The target is a bacterial DUF5615 domain-containing protein.

Target sequence: MTFLVDYNLDGYALVFLGVLAKNGWLELITVRFVTFREAGLSMDSNDRVVWGYAQANQMMILTANRNMKGEDSLEQVIREENTADGFPVVTIGDLDRLDEFDYRERCVERLIEIILDIENYMGVGRLFIP

Starting minibinder sequence: DPTLSREERRAQRRARGQGGGGIDSIIEAILEILIKIVKEILKALVKAIQSTSSSKDLKMYQKEFKIFAKILLSLFRMLDDVDNRLDAQ

Backbone model:
């Protein structure tokens, strides 16, 4: 499973990989984090472009708690374009707490749980973690 | 300190002379052994999934993998609970 890491979490891709490696998950499941830079997306890409890229590449978007207002907001894009086969957007509820080890670990455990049960989360649109 | 890992918190307890907290220290050791065992089971299941050509056997191994992966998640949560109790002593 691949996560497209939103720009506001770009530095945390390596942090999440570190947690996964330390706990031994990287030997057991295929998990990848792709940054906007790696995807060829500019940092100012609108949410419709980001959503379209993620769905076309079978990725879940991993993002922080974002403002959900506006015509091209991620919430509006999900409302308009999500289907029963849509990959969910995973939102971290409190970005400031990612410096806490227990909070990071609970977020990563939730990501693993979502991956293991992905068939139950297809089409739901958006999830909040931990 | 919420930025410390389990290993770091354990090291701080030992540096303060607070090692060996009775039954919780024994539980911690048992959980670490169980985590190692479950990880080996999961590694074997990964290999079985990669090597099987039968769709029936593949479904069986994937189901077993999910079960043991959820057990591993539970063991990590239990270890965190034990570490929190040891930190409170």
């Amino acid at each position: 499973m691949t996560f497209l890491v939103d720009y506001n979490l770009d530095g945390y891709a390596l942090v999440f990989l570190g947690v996964l490696a330390k706990n031994g998950w990287l030997e057991l499941i295929t998990v990848r984090f792709v940054t906007f830079r790696e995807a060829g997306l500019s940092m100012d890409s609108n949410d419709r472009v980001v959503w379209g890229y993620a769905q076309a590449n079978q990725m879940m978007i991993l993002t922080a708690n974002r403002n959900m207002k506006g015509e091209d907001s991620l919430e509006q894009v999900i409302r308009e374009e999500n289907t029963a086969d849509g990959f969910p957007v995973v939102t971290i509820g409190d970005l400031d707490r990612l410096d806490e080890f227990d909070y990071r670990e609970r977020c990563v455990e939730r990501l693993i749980e979502i991956i293991l049960d992905i068939e139950n989360y297809m089409g739901v649109g958006r999830l909040f973690i931990p | 300190d919420p930025t410390l890992s389990r290993e770091e918190r354990r090291a701080q307890r030992r540096a303060r002379g607070q090692g060996g907290g009775g039954i919780d220290s024994i539980i911690e050791a048992i959980l670490e052994i169980l985590i190692k065992i479950v990880k080996e089971i999961l590694k074997a299941l990964v290999k079985a999934i990669q090597s099987t050509s039968s769709s029936k056997d593949l479904k069986m191994y994937q189901k077993e993998f999910k079960i043991f992966a959820k057990i591993l998640l539970s063991l990590f949560r239990m270890l965190d609970d034990v570490d929190n109790r040891l930190d409170a002593q």

Every structure and binding outcome described here is a computational prediction rather than a measurement.

## Variant 1: position 66

What does K66L do to the starting binder, our initial reference?

Result: Predicted binding is greatly reduced, and the change is dropped. In the reference, binder Lys66 lies against target Leu116, hydrogen-bonds to its backbone and forms salt bridges with Asp117 and Glu119. The variant cannot be placed on the target with confidence, so its contacts are unknown. An uncharged, greasy side chain probably suits this acidic patch poorly.

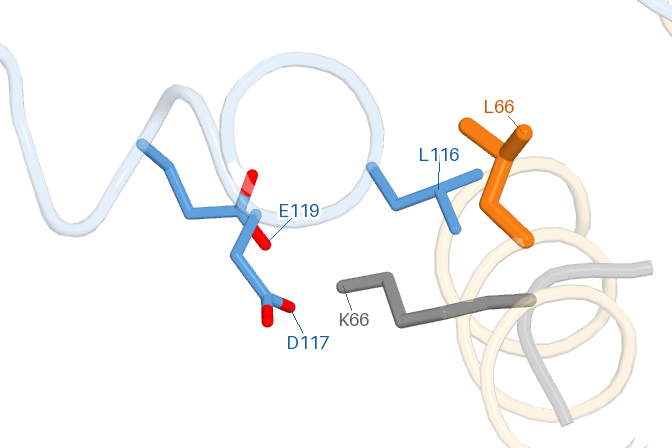
K66L, laid onto the reference pose near target Leu116, Asp117 and Glu119, with the old side chain gray, the new one orange and target residues blue. These views use one predicted model apiece and draw its polar contacts as dashes; the description keeps to bonds found in a majority of the models.

## Variant 2: positions 43 and 65

How does K43L/F65T compare with the reference?

Result: It is a poorer predicted binder and is set aside. Binder position 43 trades a salt bridge with target Glu27 for packing against Leu28. The small, polar Thr65 loses phenylalanine's hold on target Leu28 and Ile29, and several contacts farther along its helix disappear. Either change could be responsible.

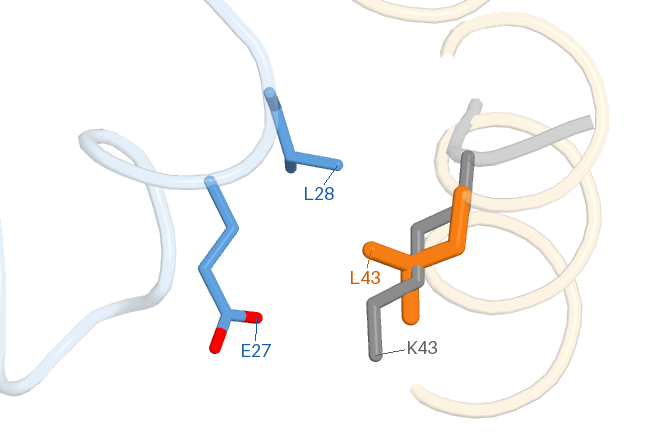
K43L beside target Glu27 and Leu28.

## Variant 3: position 46

What follows from V46L?

Result: Predicted binding is essentially unchanged, so valine stays. Both side chains rest against target Leu28. This hydrophobic contact seems to accommodate an extra carbon without profiting from it.

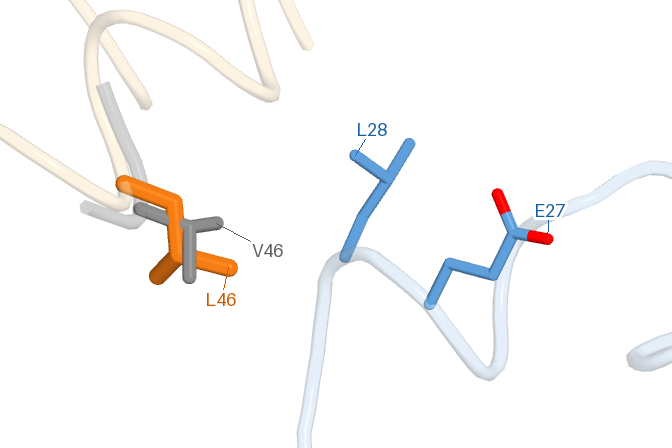
V46L near target Glu27 and Leu28.

## Variant 4: positions 7 and 72

What is the effect of E7Y/L72N?

Result: The pair is predicted to diminish binding sharply and is discarded. Binder Tyr7 only grazes target Lys22, where glutamate made a salt bridge. Asn72 still meets target Trp25, but puts a polar amide against a ring that leucine's hydrocarbon probably suits better. Binder Val46 and Phe76 also lose packing against target Leu28 and Trp25, respectively. The two changes' contributions cannot be separated.

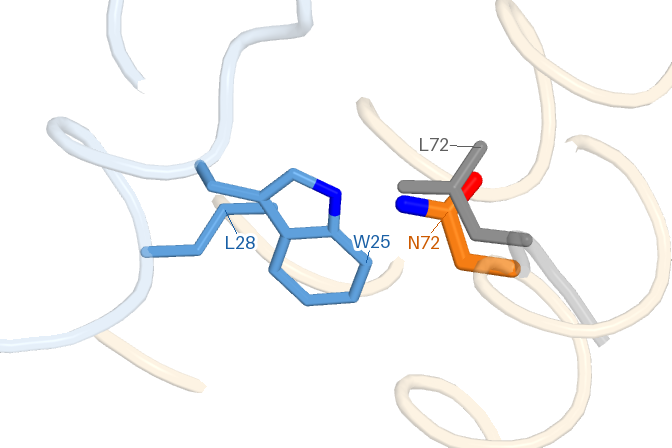
L72N with target Trp25 and Leu28.

## Variant 5: position 66

How does the binder respond to K66R?

Result: Predicted binding stays about level, and lysine is retained. Arginine keeps the packing against target Leu116 but lacks the backbone hydrogen bond and both salt bridges, so those particular bonds appear dispensable. Taken with K66L, this suggests that a long, positive side chain near the acidic patch matters more than its exact pairing.

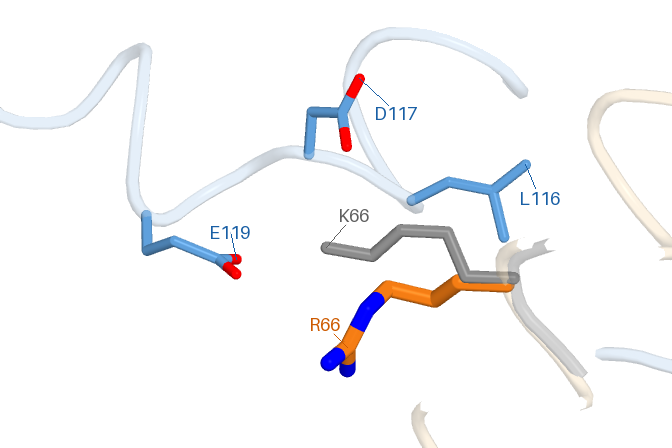
K66R alongside target Leu116, Asp117 and Glu119.

## Variant 6: positions 9 and 73

What happens with R9G/L73M?

Result: The combination is computed to be unfavorable and is not kept. Glycine removes binder Arg9's salt bridge to target Asp102 and may loosen the first helix. Nearby, binder Pro2 loses its contacts with target Glu100 and Phe101. Met73 preserves leucine's packing against target Trp25, Ile112 and Glu113, but not Glu109. The cost could arise at either site.

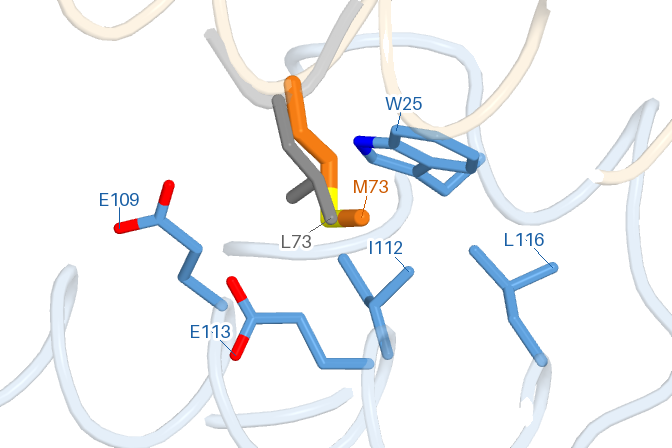
L73M among target Trp25, Glu109, Ile112, Glu113 and Leu116.

## Variant 7: position 65

What does F65L do?

Result: Predicted binding is reduced, so phenylalanine remains. Its ring covers target Leu28 and Ile29, whereas leucine hardly reaches Leu28. Binder Ala69 also loses contact with target Trp25, as it does in the Thr65 variant. Hydrophobic character alone seems insufficient here, and the ring's size probably helps seat the helix.

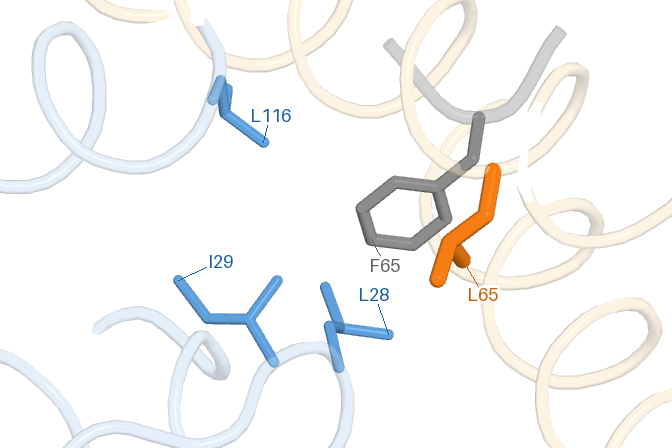
F65L near target Leu28, Ile29 and Leu116.

## Variant 8: position 39

How does K39T fare?

Result: It makes no appreciable difference to predicted binding and is not adopted. Binder Lys39 donates a hydrogen bond to the backbone of target Asn23, while the shorter threonine merely brushes Leu28. That bond apparently contributes little, perhaps because water can satisfy both partners equally well.

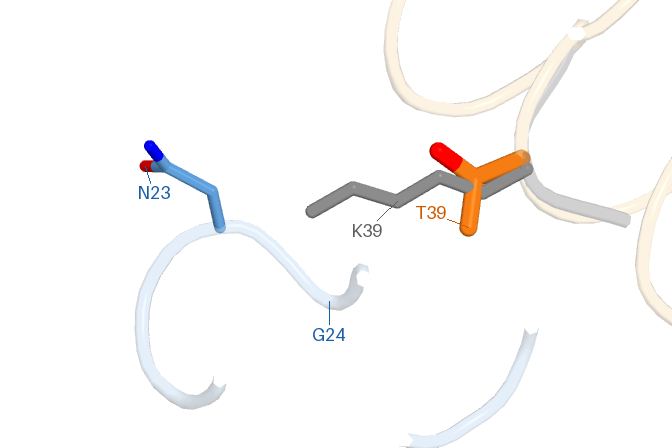
K39T beside target Asn23 and Gly24.

## Variant 9: positions 5 and 73

What comes of S5N/L73I?

Result: The pair is predicted to boost binding and becomes the reference. Like serine, binder Asn5 lies against target Phe101. Ile73 meets the same target residues as leucine: Trp25, Glu109, Ile112 and Glu113. The one new contact is between binder Arg6 and target Phe101. Such similar contacts do not clearly explain the gain, and neither change can be credited alone.

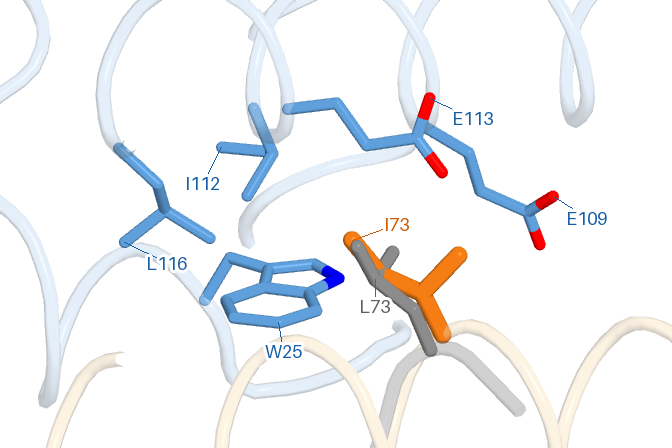
L73I among target Trp25, Glu109, Ile112, Glu113 and Leu116.

## Variant 10: position 76

What does F76Y do to this reference?

Result: Predicted binding is improved, and Tyr76 is carried forward. Phenylalanine packs against target Asn23 and Trp25. Tyrosine gives up the Trp25 contact but stays against Asn23 and hydrogen-bonds to its backbone. Binder Arg6 also gains a hydrogen bond to Asn23. A ring with a hydroxyl plausibly suits this polar spot, even though binder Arg6 and Arg77 now sit close to the like-charged target Arg106.

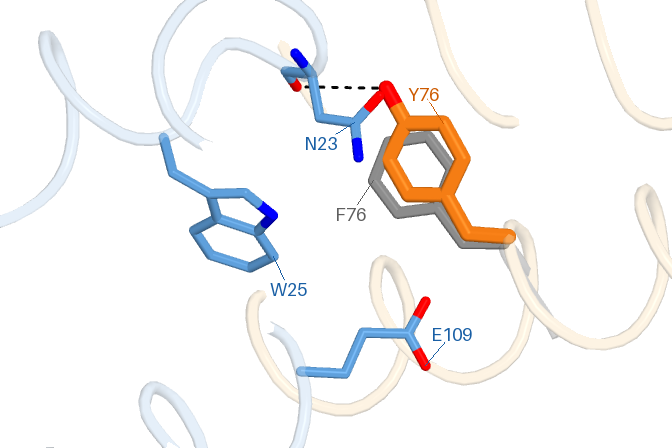
F76Y with target Asn23, Trp25 and Glu109.

## Variant 11: position 7

How does E7T affect the binder?

Result: This variant is a poorer predicted binder, so glutamate stays. Short, neutral threonine cannot reproduce the salt bridge to target Lys22 and makes no consistent contact. A bridge that the reference has between binder Asp80 and target Arg106 also goes. The loss of charge pairing is a likely cause, consistent with the variant containing Tyr7.

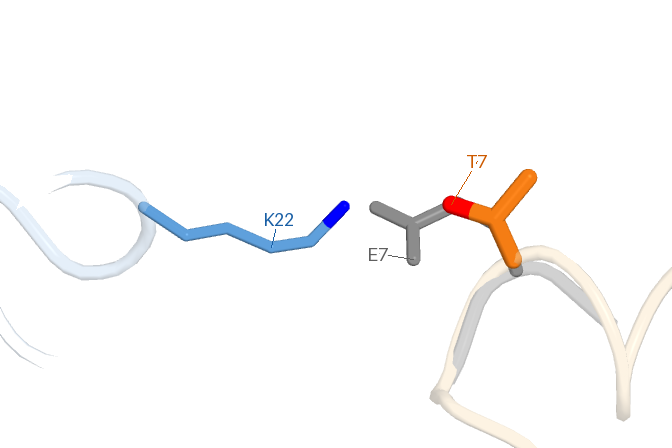
E7T next to target Lys22.

## Variant 12: position 6

What is the outcome of R6S?

Result: The change is computed to be strongly unfavorable and is rejected. Binder Arg6 hydrogen-bonds to target Asn23, lies against Phe101 and forms a salt bridge with Glu105. Serine maintains none of these contacts. Arginine's reach and charge seem to tie several parts of the target surface to the binder, outweighing any repulsion from target Arg106.

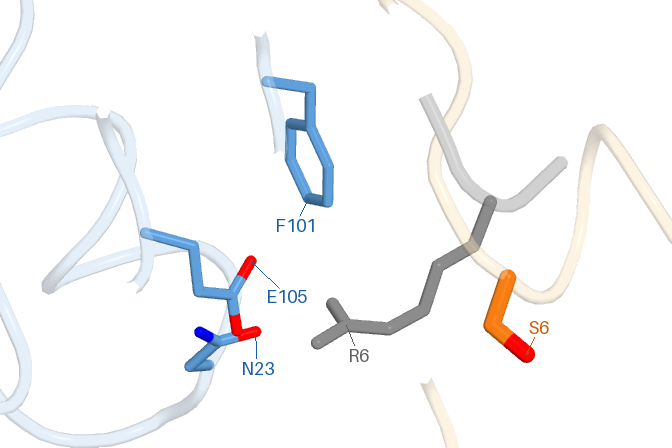
R6S near target Asn23, Phe101 and Glu105.

## Variant 13: positions 2 and 77

Where does P2L/R77Y leave the binder?

Result: Predicted binding is much reduced, and the reference stands. Binder Leu2 keeps proline's packing against target Glu100 and its backbone hydrogen bond with Phe101. Tyr77 rests on target Glu109 but forfeits arginine's salt bridges to Glu109 and Glu113. Lost charge pairing is the more visible explanation, although removing the rigid proline may also matter.

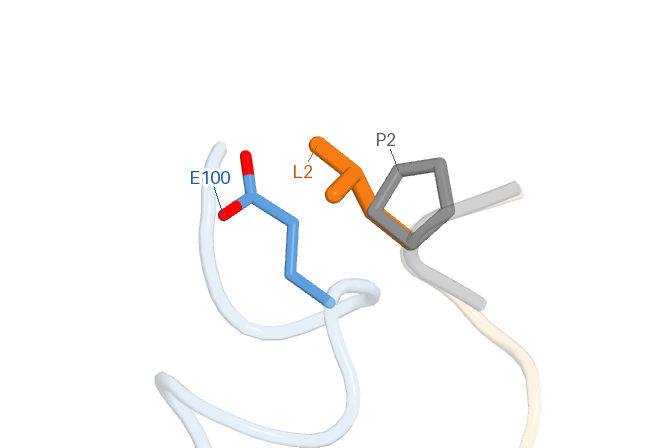
P2L beside target Glu100.

## Variant 14: positions 39 and 43

How does K39S/K43R perform?

Result: The pair is predicted to diminish binding and is left behind. Binder Ser39 loses the hydrogen bond to target Asn23, while Arg43 keeps the salt bridge to Glu27 and adds packing against it. These local differences explain little, since Thr39 loses the same bond at no cost. More distant losses may contribute: binder Arg6 releases target Asn23, and binder Asp80 releases target Arg106.

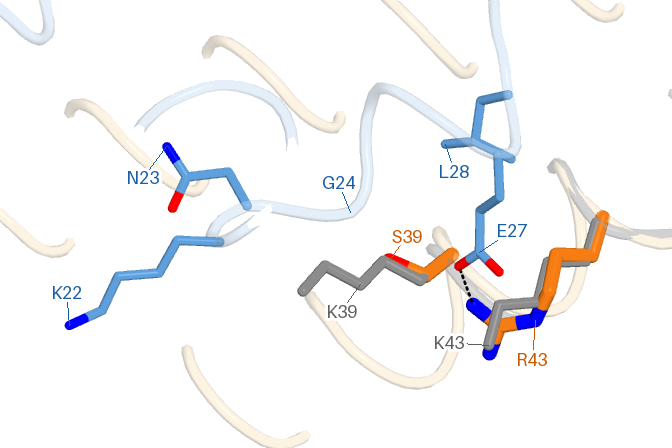
K43R and K39S with target Lys22, Asn23, Gly24, Glu27 and Leu28.

## Variant 15: positions 2 and 3

What does P2V/T3H bring?

Result: It gives a poorer predicted binder and is not retained. Binder Val2 preserves the contacts with target Glu100 and Phe101. His3 packs against target Asp99 and hydrogen-bonds to its backbone, where threonine made only glancing contact. However, binder Glu7 loses its salt bridge to target Lys22. That loss, or a floppier loop without proline, may outweigh the added contacts.

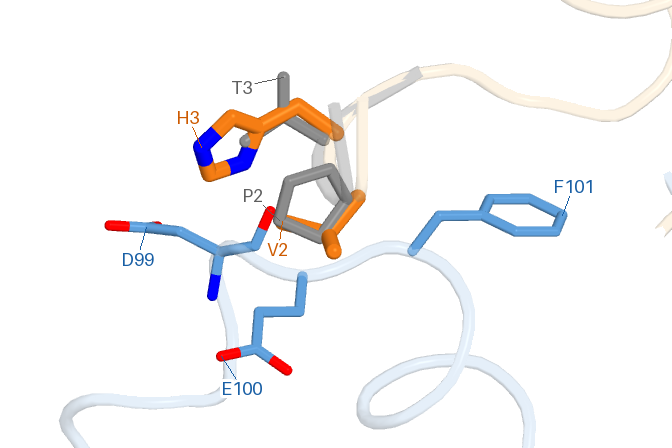
P2V and T3H near target Asp99, Glu100 and Phe101.

## Variant 16: positions 39 and 80

What happens with K39L/D80R?

Result: This is a better predicted binder, and it becomes the reference. Binder Leu39 exchanges the hydrogen bond to target Asn23 for packing against Gly24. Binder Asp80 paired with target Arg106 but sat near the acidic Asp102 and Glu105. Arg80 instead forms salt bridges with Glu105 and Glu109 and lies against Asp102 and Arg106. Reversing the charge plausibly suits this mostly negative patch, though neither change is tested alone.

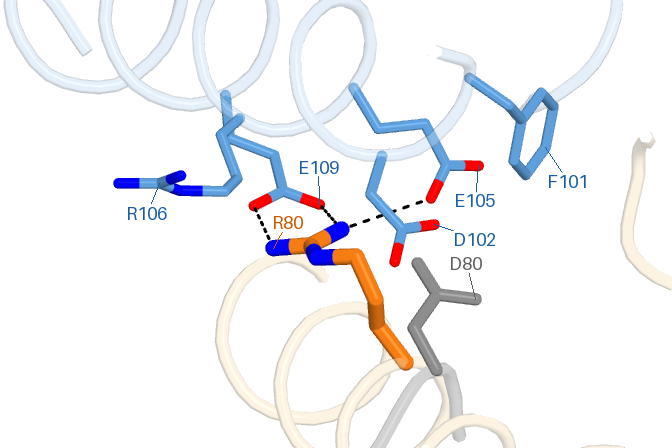
D80R among target Phe101, Asp102, Glu105, Arg106 and Glu109.

## The resulting design

The best design carries S5N/K39L/L73I/F76Y/D80R. Its predicted binding is far better than that of the start, and its interface is modelled with confidence.

Final sequence: DPTLNREERRAQRRARGQGGGGIDSIIEAILEILIKIVLEILKALVKAIQSTSSSKDLKMYQKEFKIFAKILISLYRMLRDVDNRLDAQ

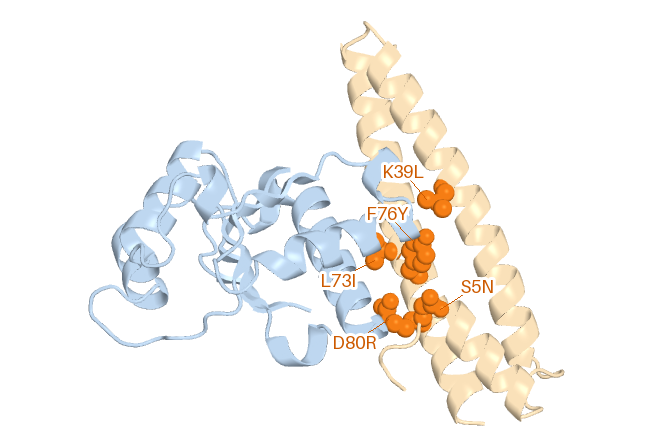
The whole final complex, with the target pale blue, the binder pale orange and side chains that differ from the start as orange spheres.

## What this target wants

The predictions favor a hydrophobic center over target Trp25, Leu28, Ile29, Ile112 and Leu116. The binder covers it with Leu42, Val46, Phe65, Ala69, Leu72 and Ile73. Position 65 seems to need a large ring, while position 46 accepts valine or leucine. At the edge, position 76 does better with tyrosine, which can hydrogen-bond to the backbone of target Asn23.

Around that center, they favor long, positive side chains facing the target's acidic residues. The clearest cases are binder Arg6 at target Glu105 and lysine or arginine at position 66, near target Asp117 and Glu119. Binder Arg9, Arg77 and Arg80 fit the same pattern, although their evidence comes from paired changes. Binder position 7 prefers glutamate, which can pair with target Lys22, while position 39 does not need its lysine.

The predictions argue against shrinking binder Arg6 or Phe65 and against neutralizing positions 7 or 66. More tentatively, they discourage a polar residue at position 72 and replacing Pro2, even when its immediate contacts survive.